The surface covered by this binder is a stretch of β-sheet and an adjoining loop on the stress-response A/B barrel domain of DABB1, from Arabidopsis thaliana. We started from an 89-residue minibinder.

Target sequence: IGKITLLKLKENVMEEAKLEIMEVMKEKFEGIDQITVGENFSPGRSKDFSIGSISYFRDLGEIEAVDDQMKLQNDKIRDYVDDTIVVEF

Starting binder: SRRRRALRRARELLREIERDAERFAGSLPPEQLEEMLELRDLARSIVESASEENAEITLEFLRAIRHRFLAVLRGGGAPPSGRIERFNQ

Here is the predicted structure of the unmutated complex.
């Protein structure tokens, strides 16, 4: 199972903060096999969707074990984010 | 180059998604039709913002979106619980 996440950052987010957010998103947790993080995505007509990631999970049972760690990650970045798009596949 | 090949492949996947959406739109129940079209629109937006800088992750996104797209066309079988979700803060 995999997960795409796209983030729209607030207008006042500086490049340094954007880079820090990307480093937070690159953090691997147990149960995640692969993470790729990139920038410059616009999944609508907005130019402000700046960060995207794709994560692959070892199996479905480990997704629940990862949920608490993902909540902590989200807490670290949520003050910088206006919108999130998630696609599970 | 590898980046240019990734962009070409991503564009090919988008064309396949658009063709299949056009072909099968009339045969889907309303909820599946809505998800199929949202996935198509998402894929289109990602390709429209693609560049050599993000080419390889763009291709990964298109592969993932197409995987979910095909599951939707097949009636949603027993795929991951994923769907497009938006989260605002």
């Amino acid at each position: 199972i995999g997960k795409i996440t796209l983030l729209k950052l607030k207008e006042n987010v500086m490049e340094e903060a954007k880079l820090e957010i990307m480093e937070v998103m690159k953090e691997k947790f147990e149960g995640i096999d692969q993470i790729t993080v990139g920038e410059n995505f616009s999944p609508g007509r907005s130019k402000d969707f700046s960060i995207g990631s794709i994560s692959y999970f070892r199996d479905l049972g480990e997704i629940e074990a990862v949920d608490d760690q993902m909540k902590l990650q989200n807490d670290k970045i949520r003050d910088y984010v206006d919108d999130t798009i998630v696609v599970e596949f | 180059s590898r980046r240019r090949r990734a962009l070409r492949r991503a564009r090919e996947l988008l064309r396949e998604i658009e063709r299949d959406a056009e072909r099968f739109a009339g045969s889907l129940p309303p909820e599946q039709l809505e998800e199929m079209l949202e996935l198509r629109d998402l894929a289109r937006s990602i390709v429209e913002s693609a560049s050599e800088e993000n080419a390889e992750i763009t291709l990964e996104f298109l592969r993932a979106i197409r995987h979910r797209f095909l599951a939707v066309l097949r009636g949603g079988g027993a795929p991951p619980s994923g769907r497009i979700e938006r989260f605002n803060q």

At the outset, the binder's third helix lay across the sheet, its second helix met the loop, and its tail ran beside a target strand. A script chose the mutations, applying each set to the current lead. Every structure here was predicted, and every outcome computed from the modelled interface rather than measured.

## Step 1: Helix 3 and the tail

Phe61 to Ile, Ala64 to Pro and Glu85 to Arg probably ranked worse, so the starting design stayed. Phe61 had covered the target's Ile4, Leu6, Phe41, Gly52, Ser53 and Ile54; isoleucine reached only Ile4, Gly52 and Ile54. Proline lost target Ile4 and may have strained the helix, while Arg85 paired with target Glu88 but approached the target's positive Lys3.

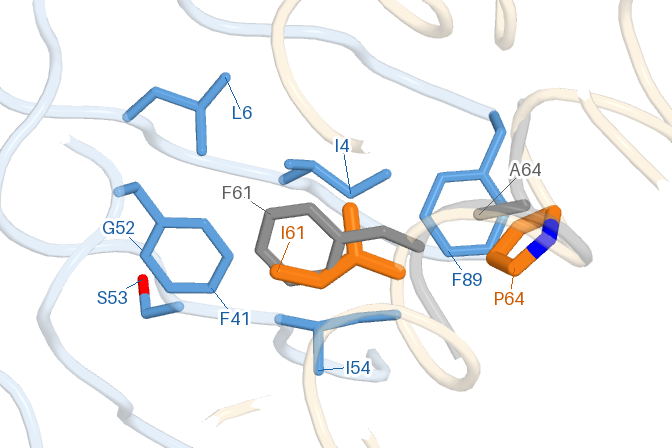
Phe61 to Ile and Ala64 to Pro near target Ile4, Phe41 and Phe89, with old side chains gray, new ones orange and target residues blue. Only one of the repeated predictions is pictured each time, with dashes for its possible hydrogen bonds; the text counts only contacts that most of the models share.

## Step 2: Positions 49 and 86

Ser49 to Met with Arg86 to Trp ranked worse. Serine had hydrogen-bonded to the backbone of target Ser42, and arginine had rested against target Ile85. The mutant could not be placed reliably, so crowding is only a guess.

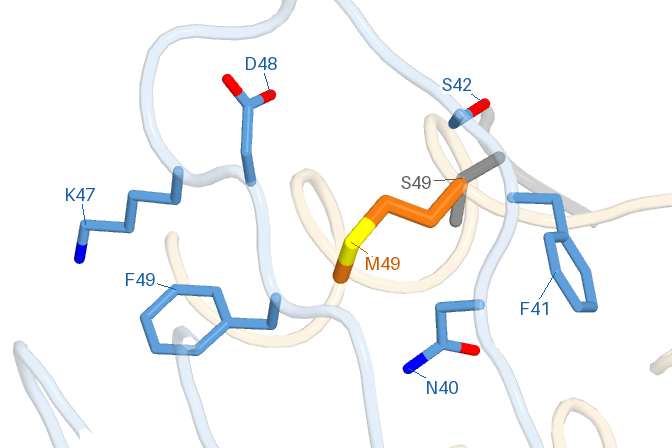
Ser49 to Met beside target Phe41, Ser42 and Asp48.

## Step 3: Along the tail

Arg83 to His, Arg86 to Lys and Gln89 to Ser left the ranking about level. Histidine gained a hydrogen bond to the backbone of target Glu88, but the tail lost its backbone pairing with target Thr84 and Val86, perhaps an even trade.

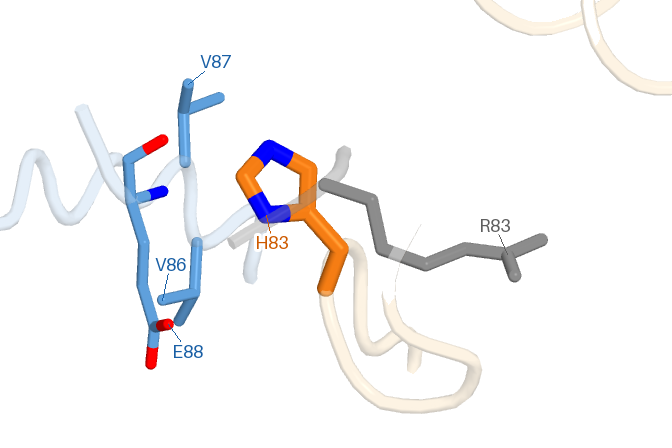
Arg83 to His with target Val86, Val87 and Glu88.

## Step 4: Positions 64 and 87

With Ala64 to Asp and Phe87 to Leu, the design ranked far worse, and its placement was uncertain. Ala64 had faced target Ile4 and Phe89, while Phe87 had lain on target Thr84 and Val86. Burying a charge at position 64 would plausibly be costly.

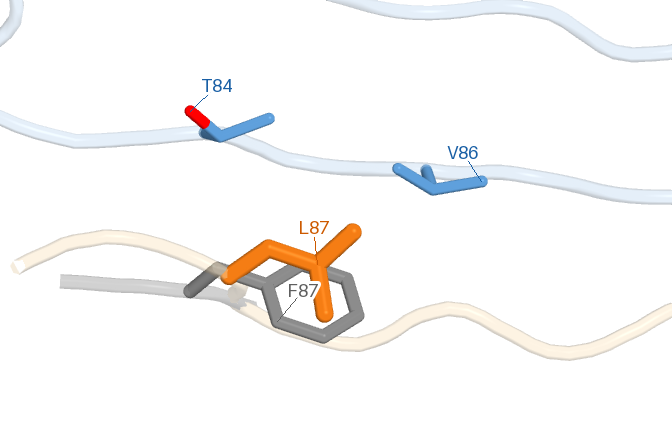
Phe87 to Leu near target Thr84 and Val86.

## Step 5: The tail's end

Arg86 to Tyr, Phe87 to Gln and Gln89 to Asp ranked about the same. Tyrosine kept the contact with target Ile85, while aspartate let go of target Arg78. Glutamine preserved the backbone hydrogen bond to target Thr84, an interaction that needs no particular side chain.

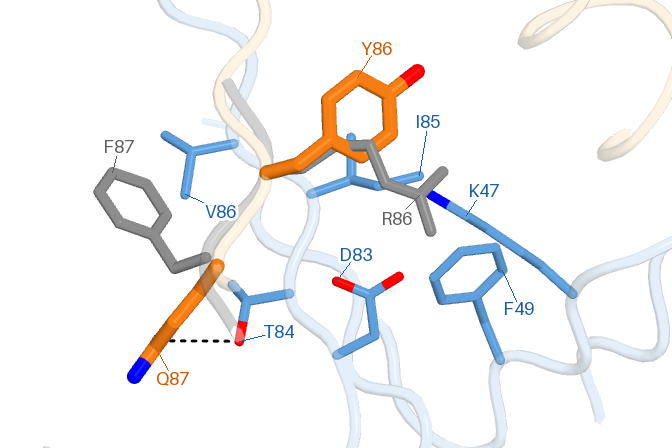
Arg86 to Tyr and Phe87 to Gln by target Lys47, Thr84 and Ile85.

## Step 6: Positions 49, 87 and 89

The ranking hardly moved for Ser49 to Gln, Phe87 to Ser and Gln89 to Trp. Tryptophan settled against a patch including target Leu7, Ile77 and Val81. That gain may have been offset as position 49 lost its bond to target Ser42, and binder Ile57 and Phe61 left target Phe41.

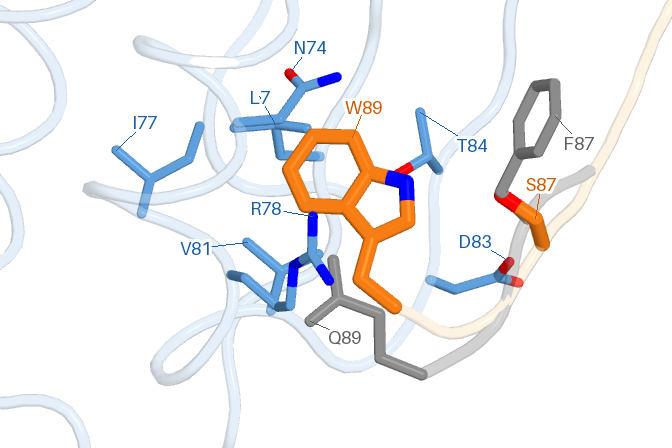
Gln89 to Trp and Phe87 to Ser with target Leu7, Ile77 and Thr84.

## Step 7: Positions 82 and 86

Gly82 to Asn and Arg86 to Lys roughly tied with the current lead. The binder shifted, and these positions lost their hold on target Glu88 and Ile85. The tail's backbone pairing went too, suggesting that it contributed little.

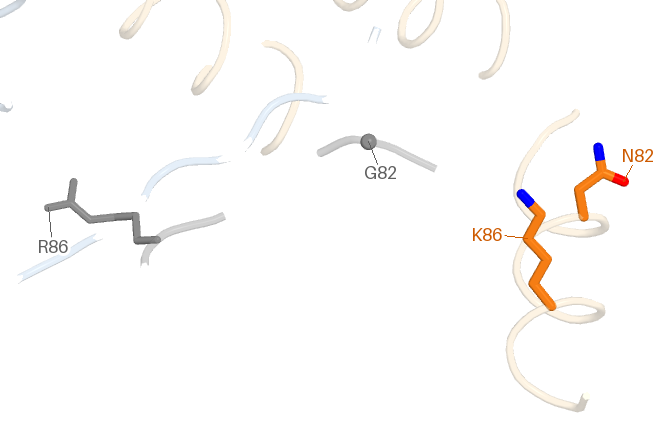
Arg86 to Lys and Gly82 to Asn, with the old binder overlaid on the new pose.

## Step 8: Positions 45, 46 and 88

Ser45 to His, Ile46 to Tyr and Asn88 to Lys ranked far worse, yielding no dependable complex. Ser45 had touched target Pro43, while the other two only grazed the target. Two new rings on helix 2 may have been too bulky.

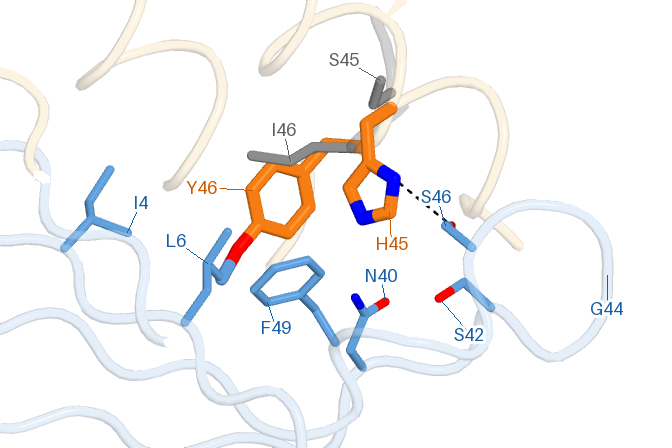
Ser45 to His and Ile46 to Tyr near target Leu6, Ser42 and Phe49.

## Step 9: Positions 57, 83 and 84

Ile57 to Leu, Arg83 to Ala and Ile84 to Arg ranked better and became the current lead. Leucine kept target Thr36 and Phe41 but released Val37. Neither new tail residue held a steady contact, and the tail's backbone pairing disappeared, while binder Leu39 and Arg68 took over target Val87 from Ile84. Leucine generally suits helices better than isoleucine, which may have helped, though no mutation was tested alone.

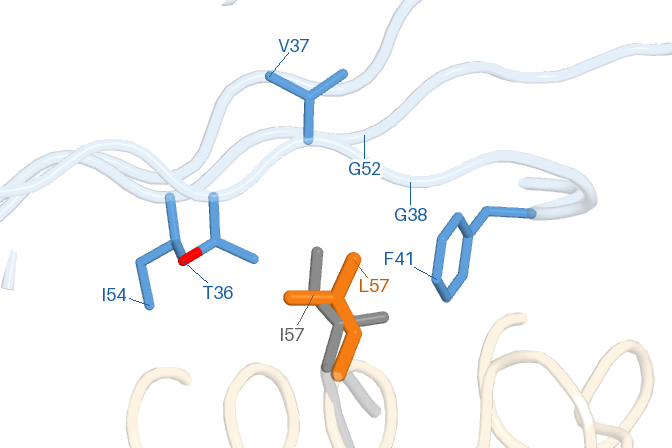
Ile57 to Leu among target Thr36, Val37 and Phe41.

## Step 10: Positions 45, 81 and 85

Ser45 to Asp, Ser81 to Arg and Glu85 to Ile made little difference to the ranking and were not kept. Aspartate met target Pro43, arginine formed salt bridges with target Asp67 and Glu88, and isoleucine restored backbone pairing with target Val86. These gains leave the flat result unexplained.

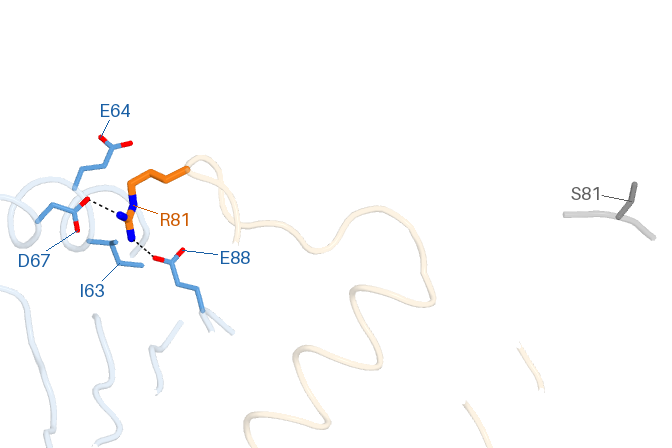
Ser81 to Arg near target Asp67 and Glu88, with the old binder overlaid on the new pose.

## Step 11: Positions 57 and 67

After Leu57 to Gln and His67 to Glu, the binder ranked far worse and had no trustworthy placement. Leucine had covered target Thr36 and Phe41, whereas histidine only brushed target Phe89. Both replacements were probably too polar for these surroundings.

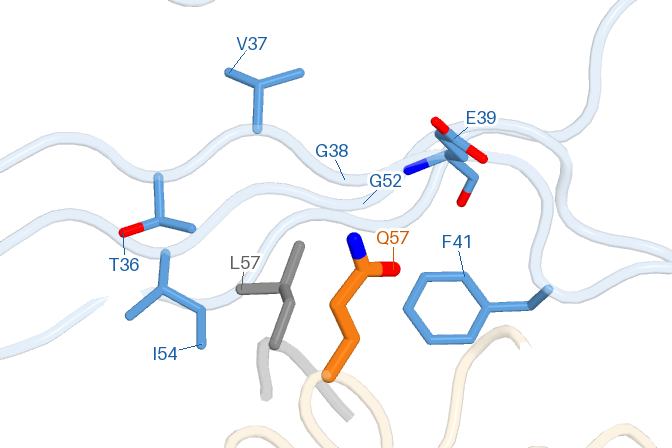
Leu57 to Gln beside target Thr36, Phe41 and Ile54.

## Step 12: Positions 61 and 64

Phe61 to Val paired with Ala64 to Phe ranked far worse, leaving the docking uncertain. Valine presumably underfilled the patch around target Leu6 and Phe41, while phenylalanine may not have fitted where alanine had met target Ile4 and Phe89.

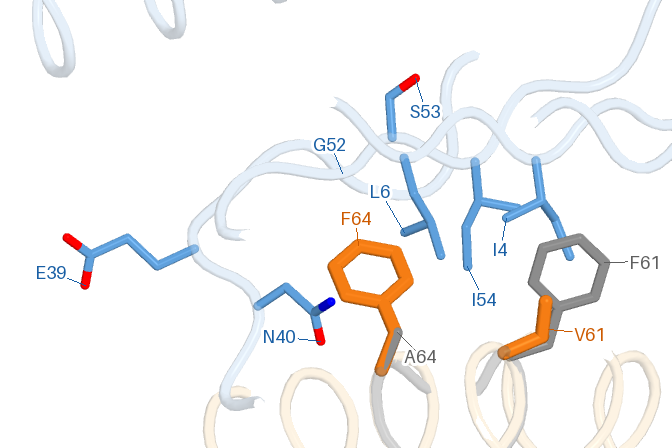
Ala64 to Phe and Phe61 to Val near target Ile4, Leu6 and Ile54, with the old binder overlaid on the new pose.

## Step 13: Positions 54 and 58

Asn54 to Tyr and Thr58 to Asn ranked worse. Position 54 traded packing against target Phe41 for hydrogen bonds to target Glu39 and Asn40. Asn58 reached that phenylalanine, but binder Ser49 and Leu57 left it, so poorer coverage of the ring may have been the cost.

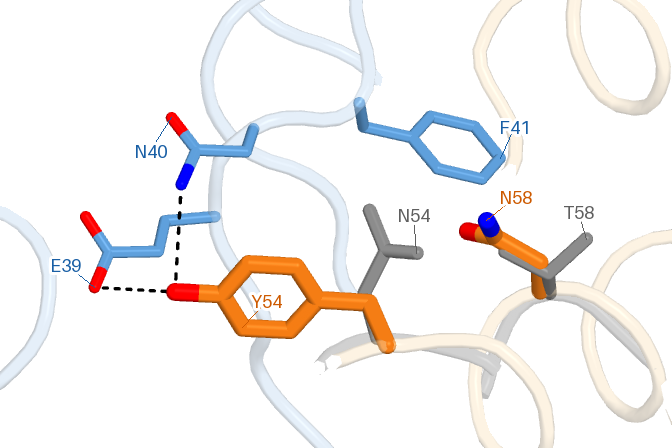
Asn54 to Tyr and Thr58 to Asn with target Glu39, Asn40 and Phe41.

## Step 14: Positions 45 and 61

Ser45 to Asp with Phe61 to Met ranked slightly better, and both were carried forward. Serine had only skimmed target Ser42; aspartate lay against target Lys47, a complementary charge. Flexible, nonpolar methionine kept phenylalanine's contacts except target Ile54, which binder Leu57 picked up. Either mutation could explain the small gain.

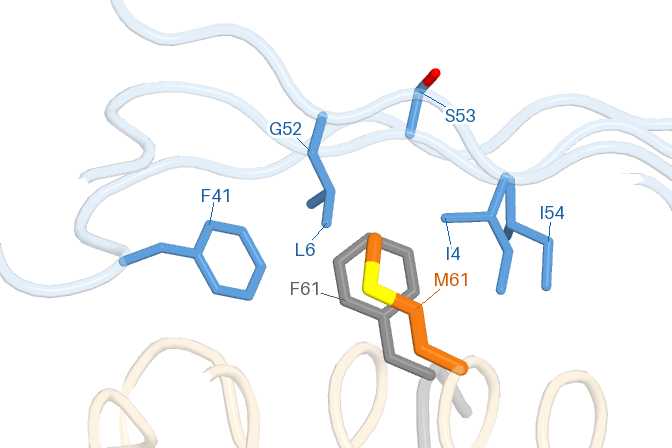
Phe61 to Met among target Ile4, Leu6, Phe41 and Ile54.

## Step 15: The same pair

Asp45 to Gln and Met61 to His ranked far worse. Glutamine and histidine hydrogen-bonded to the target backbone at Lys47 and Ser53, respectively. However, position 61 lost target Leu6, and binder Glu60 lost target Tyr56. The new bonds probably could not repay burying a polar ring in a hydrophobic patch.

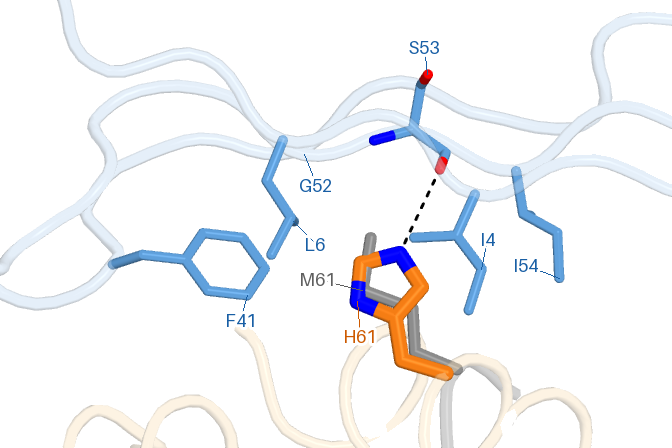
Met61 to His with target Ile4, Leu6 and Ser53.

## Step 16: Positions 42, 45 and 87

The combination of Leu42 to Arg, Asp45 to Arg and Phe87 to Leu ranked far worse and gave no reliable pose. Leu42 had touched target Phe49 and Ile85, and Phe87 target Thr84. The arginines may have spoiled nonpolar packing and repelled target Lys47, formerly aspartate's partner.

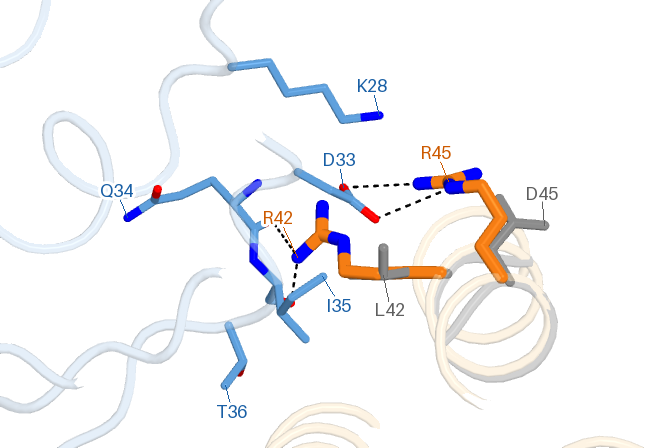
Leu42 to Arg and Asp45 to Arg near target Lys28, Asp33 and Gln34, with the old binder overlaid on the new pose.

## Step 17: Positions 58, 86 and 89

Thr58 to Gln, Arg86 to His and Gln89 to Asp ranked about even with the current lead, which stayed. Glutamine drew closer to target Phe41, while neither tail residue held a contact. As the binder shifted, its Asp45 formed a salt bridge with target Lys47 but its Ile46 left target Leu6, changes that may have cancelled.

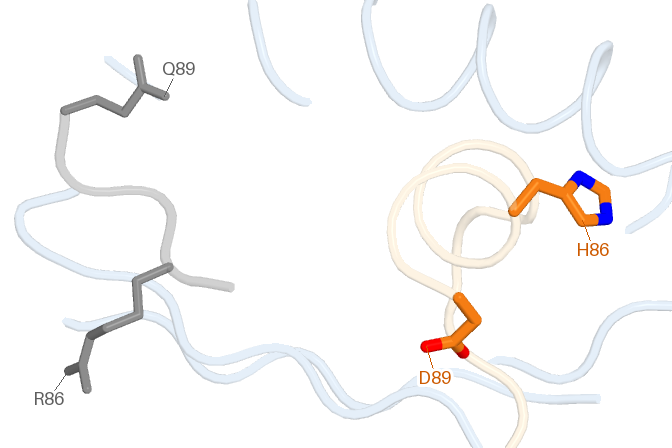
Arg86 to His and Gln89 to Asp, with the old binder overlaid on the new pose.

## Step 18: Positions 64 and 67

Ala64 to Gly and His67 to Lys ranked better and were kept. Glycine gave up most of alanine's contact with target Ile4 and Phe89, while lysine stayed against that phenylalanine. The binder shifted, bringing its Leu39 onto target Val87 and hydrogen-bonding its Asp45 and Asn54 to the target backbone at Gly44 and Glu39. Removing a methyl group may have allowed this, but the two mutations were not separated.

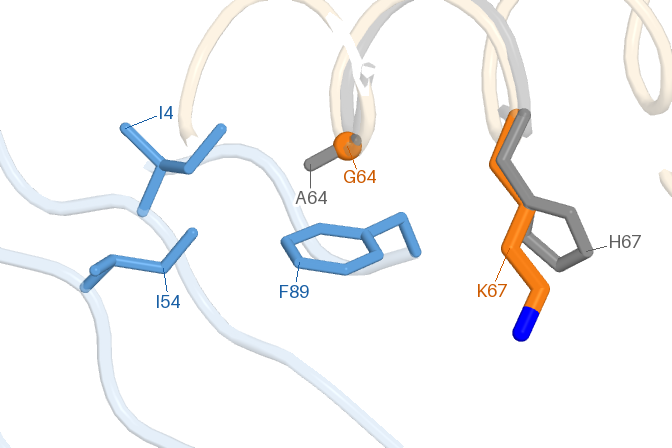
Ala64 to Gly and His67 to Lys beside target Ile4, Ile54 and Phe89.

## What this target wants

The best design came from step 18 and ranked far better than the start, with moderate confidence in its predicted interface. It carried Ser45 to Asp, Ile57 to Leu, Phe61 to Met, Ala64 to Gly, His67 to Lys, Arg83 to Ala and Ile84 to Arg.

Final binder: SRRRRALRRARELLREIERDAERFAGSLPPEQLEEMLELRDLARDIVESASEENAELTLEMLRGIRKRFLAVLRGGGAPPSGARERFNQ

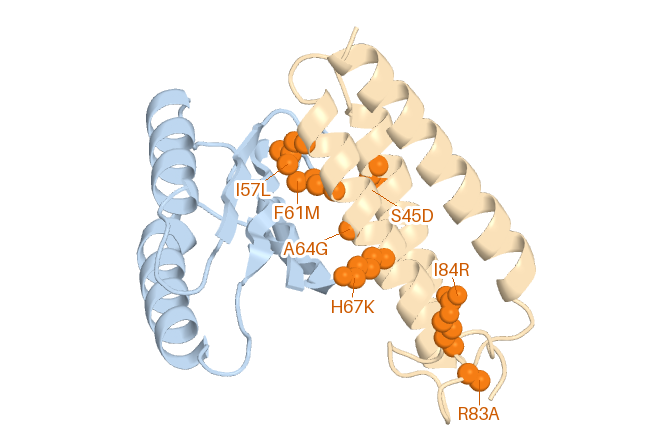
The final complex, with the target pale blue, the binder pale orange and side chains changed from the start as orange spheres.

Because mutations came in groups, preferences for single positions remain inferences. The predictions favored nonpolar coverage of target Ile4, Leu6, Phe41 and Ile54 by helix 3, with leucine at binder position 57, methionine or phenylalanine at 61, and a tiny residue at 64. Beside these, binder Glu60 hydrogen-bonded to target Tyr56, and binder Lys67 and Arg68 lay against target Phe89. On helix 2, the favored design kept Leu39, Leu42 and Ile46 nonpolar and presented small, polar Asp45 and Ser49 to the target loop.

The predictions disfavored designs with polar residues at binder positions 57 or 61, β-branched ones at 61, proline, charge or bulk at 64, or new rings or arginines on the contact face of helix 2. Extra tail contacts brought no clear benefit, so the modelled interface appeared to depend mainly on the fit of the two helices.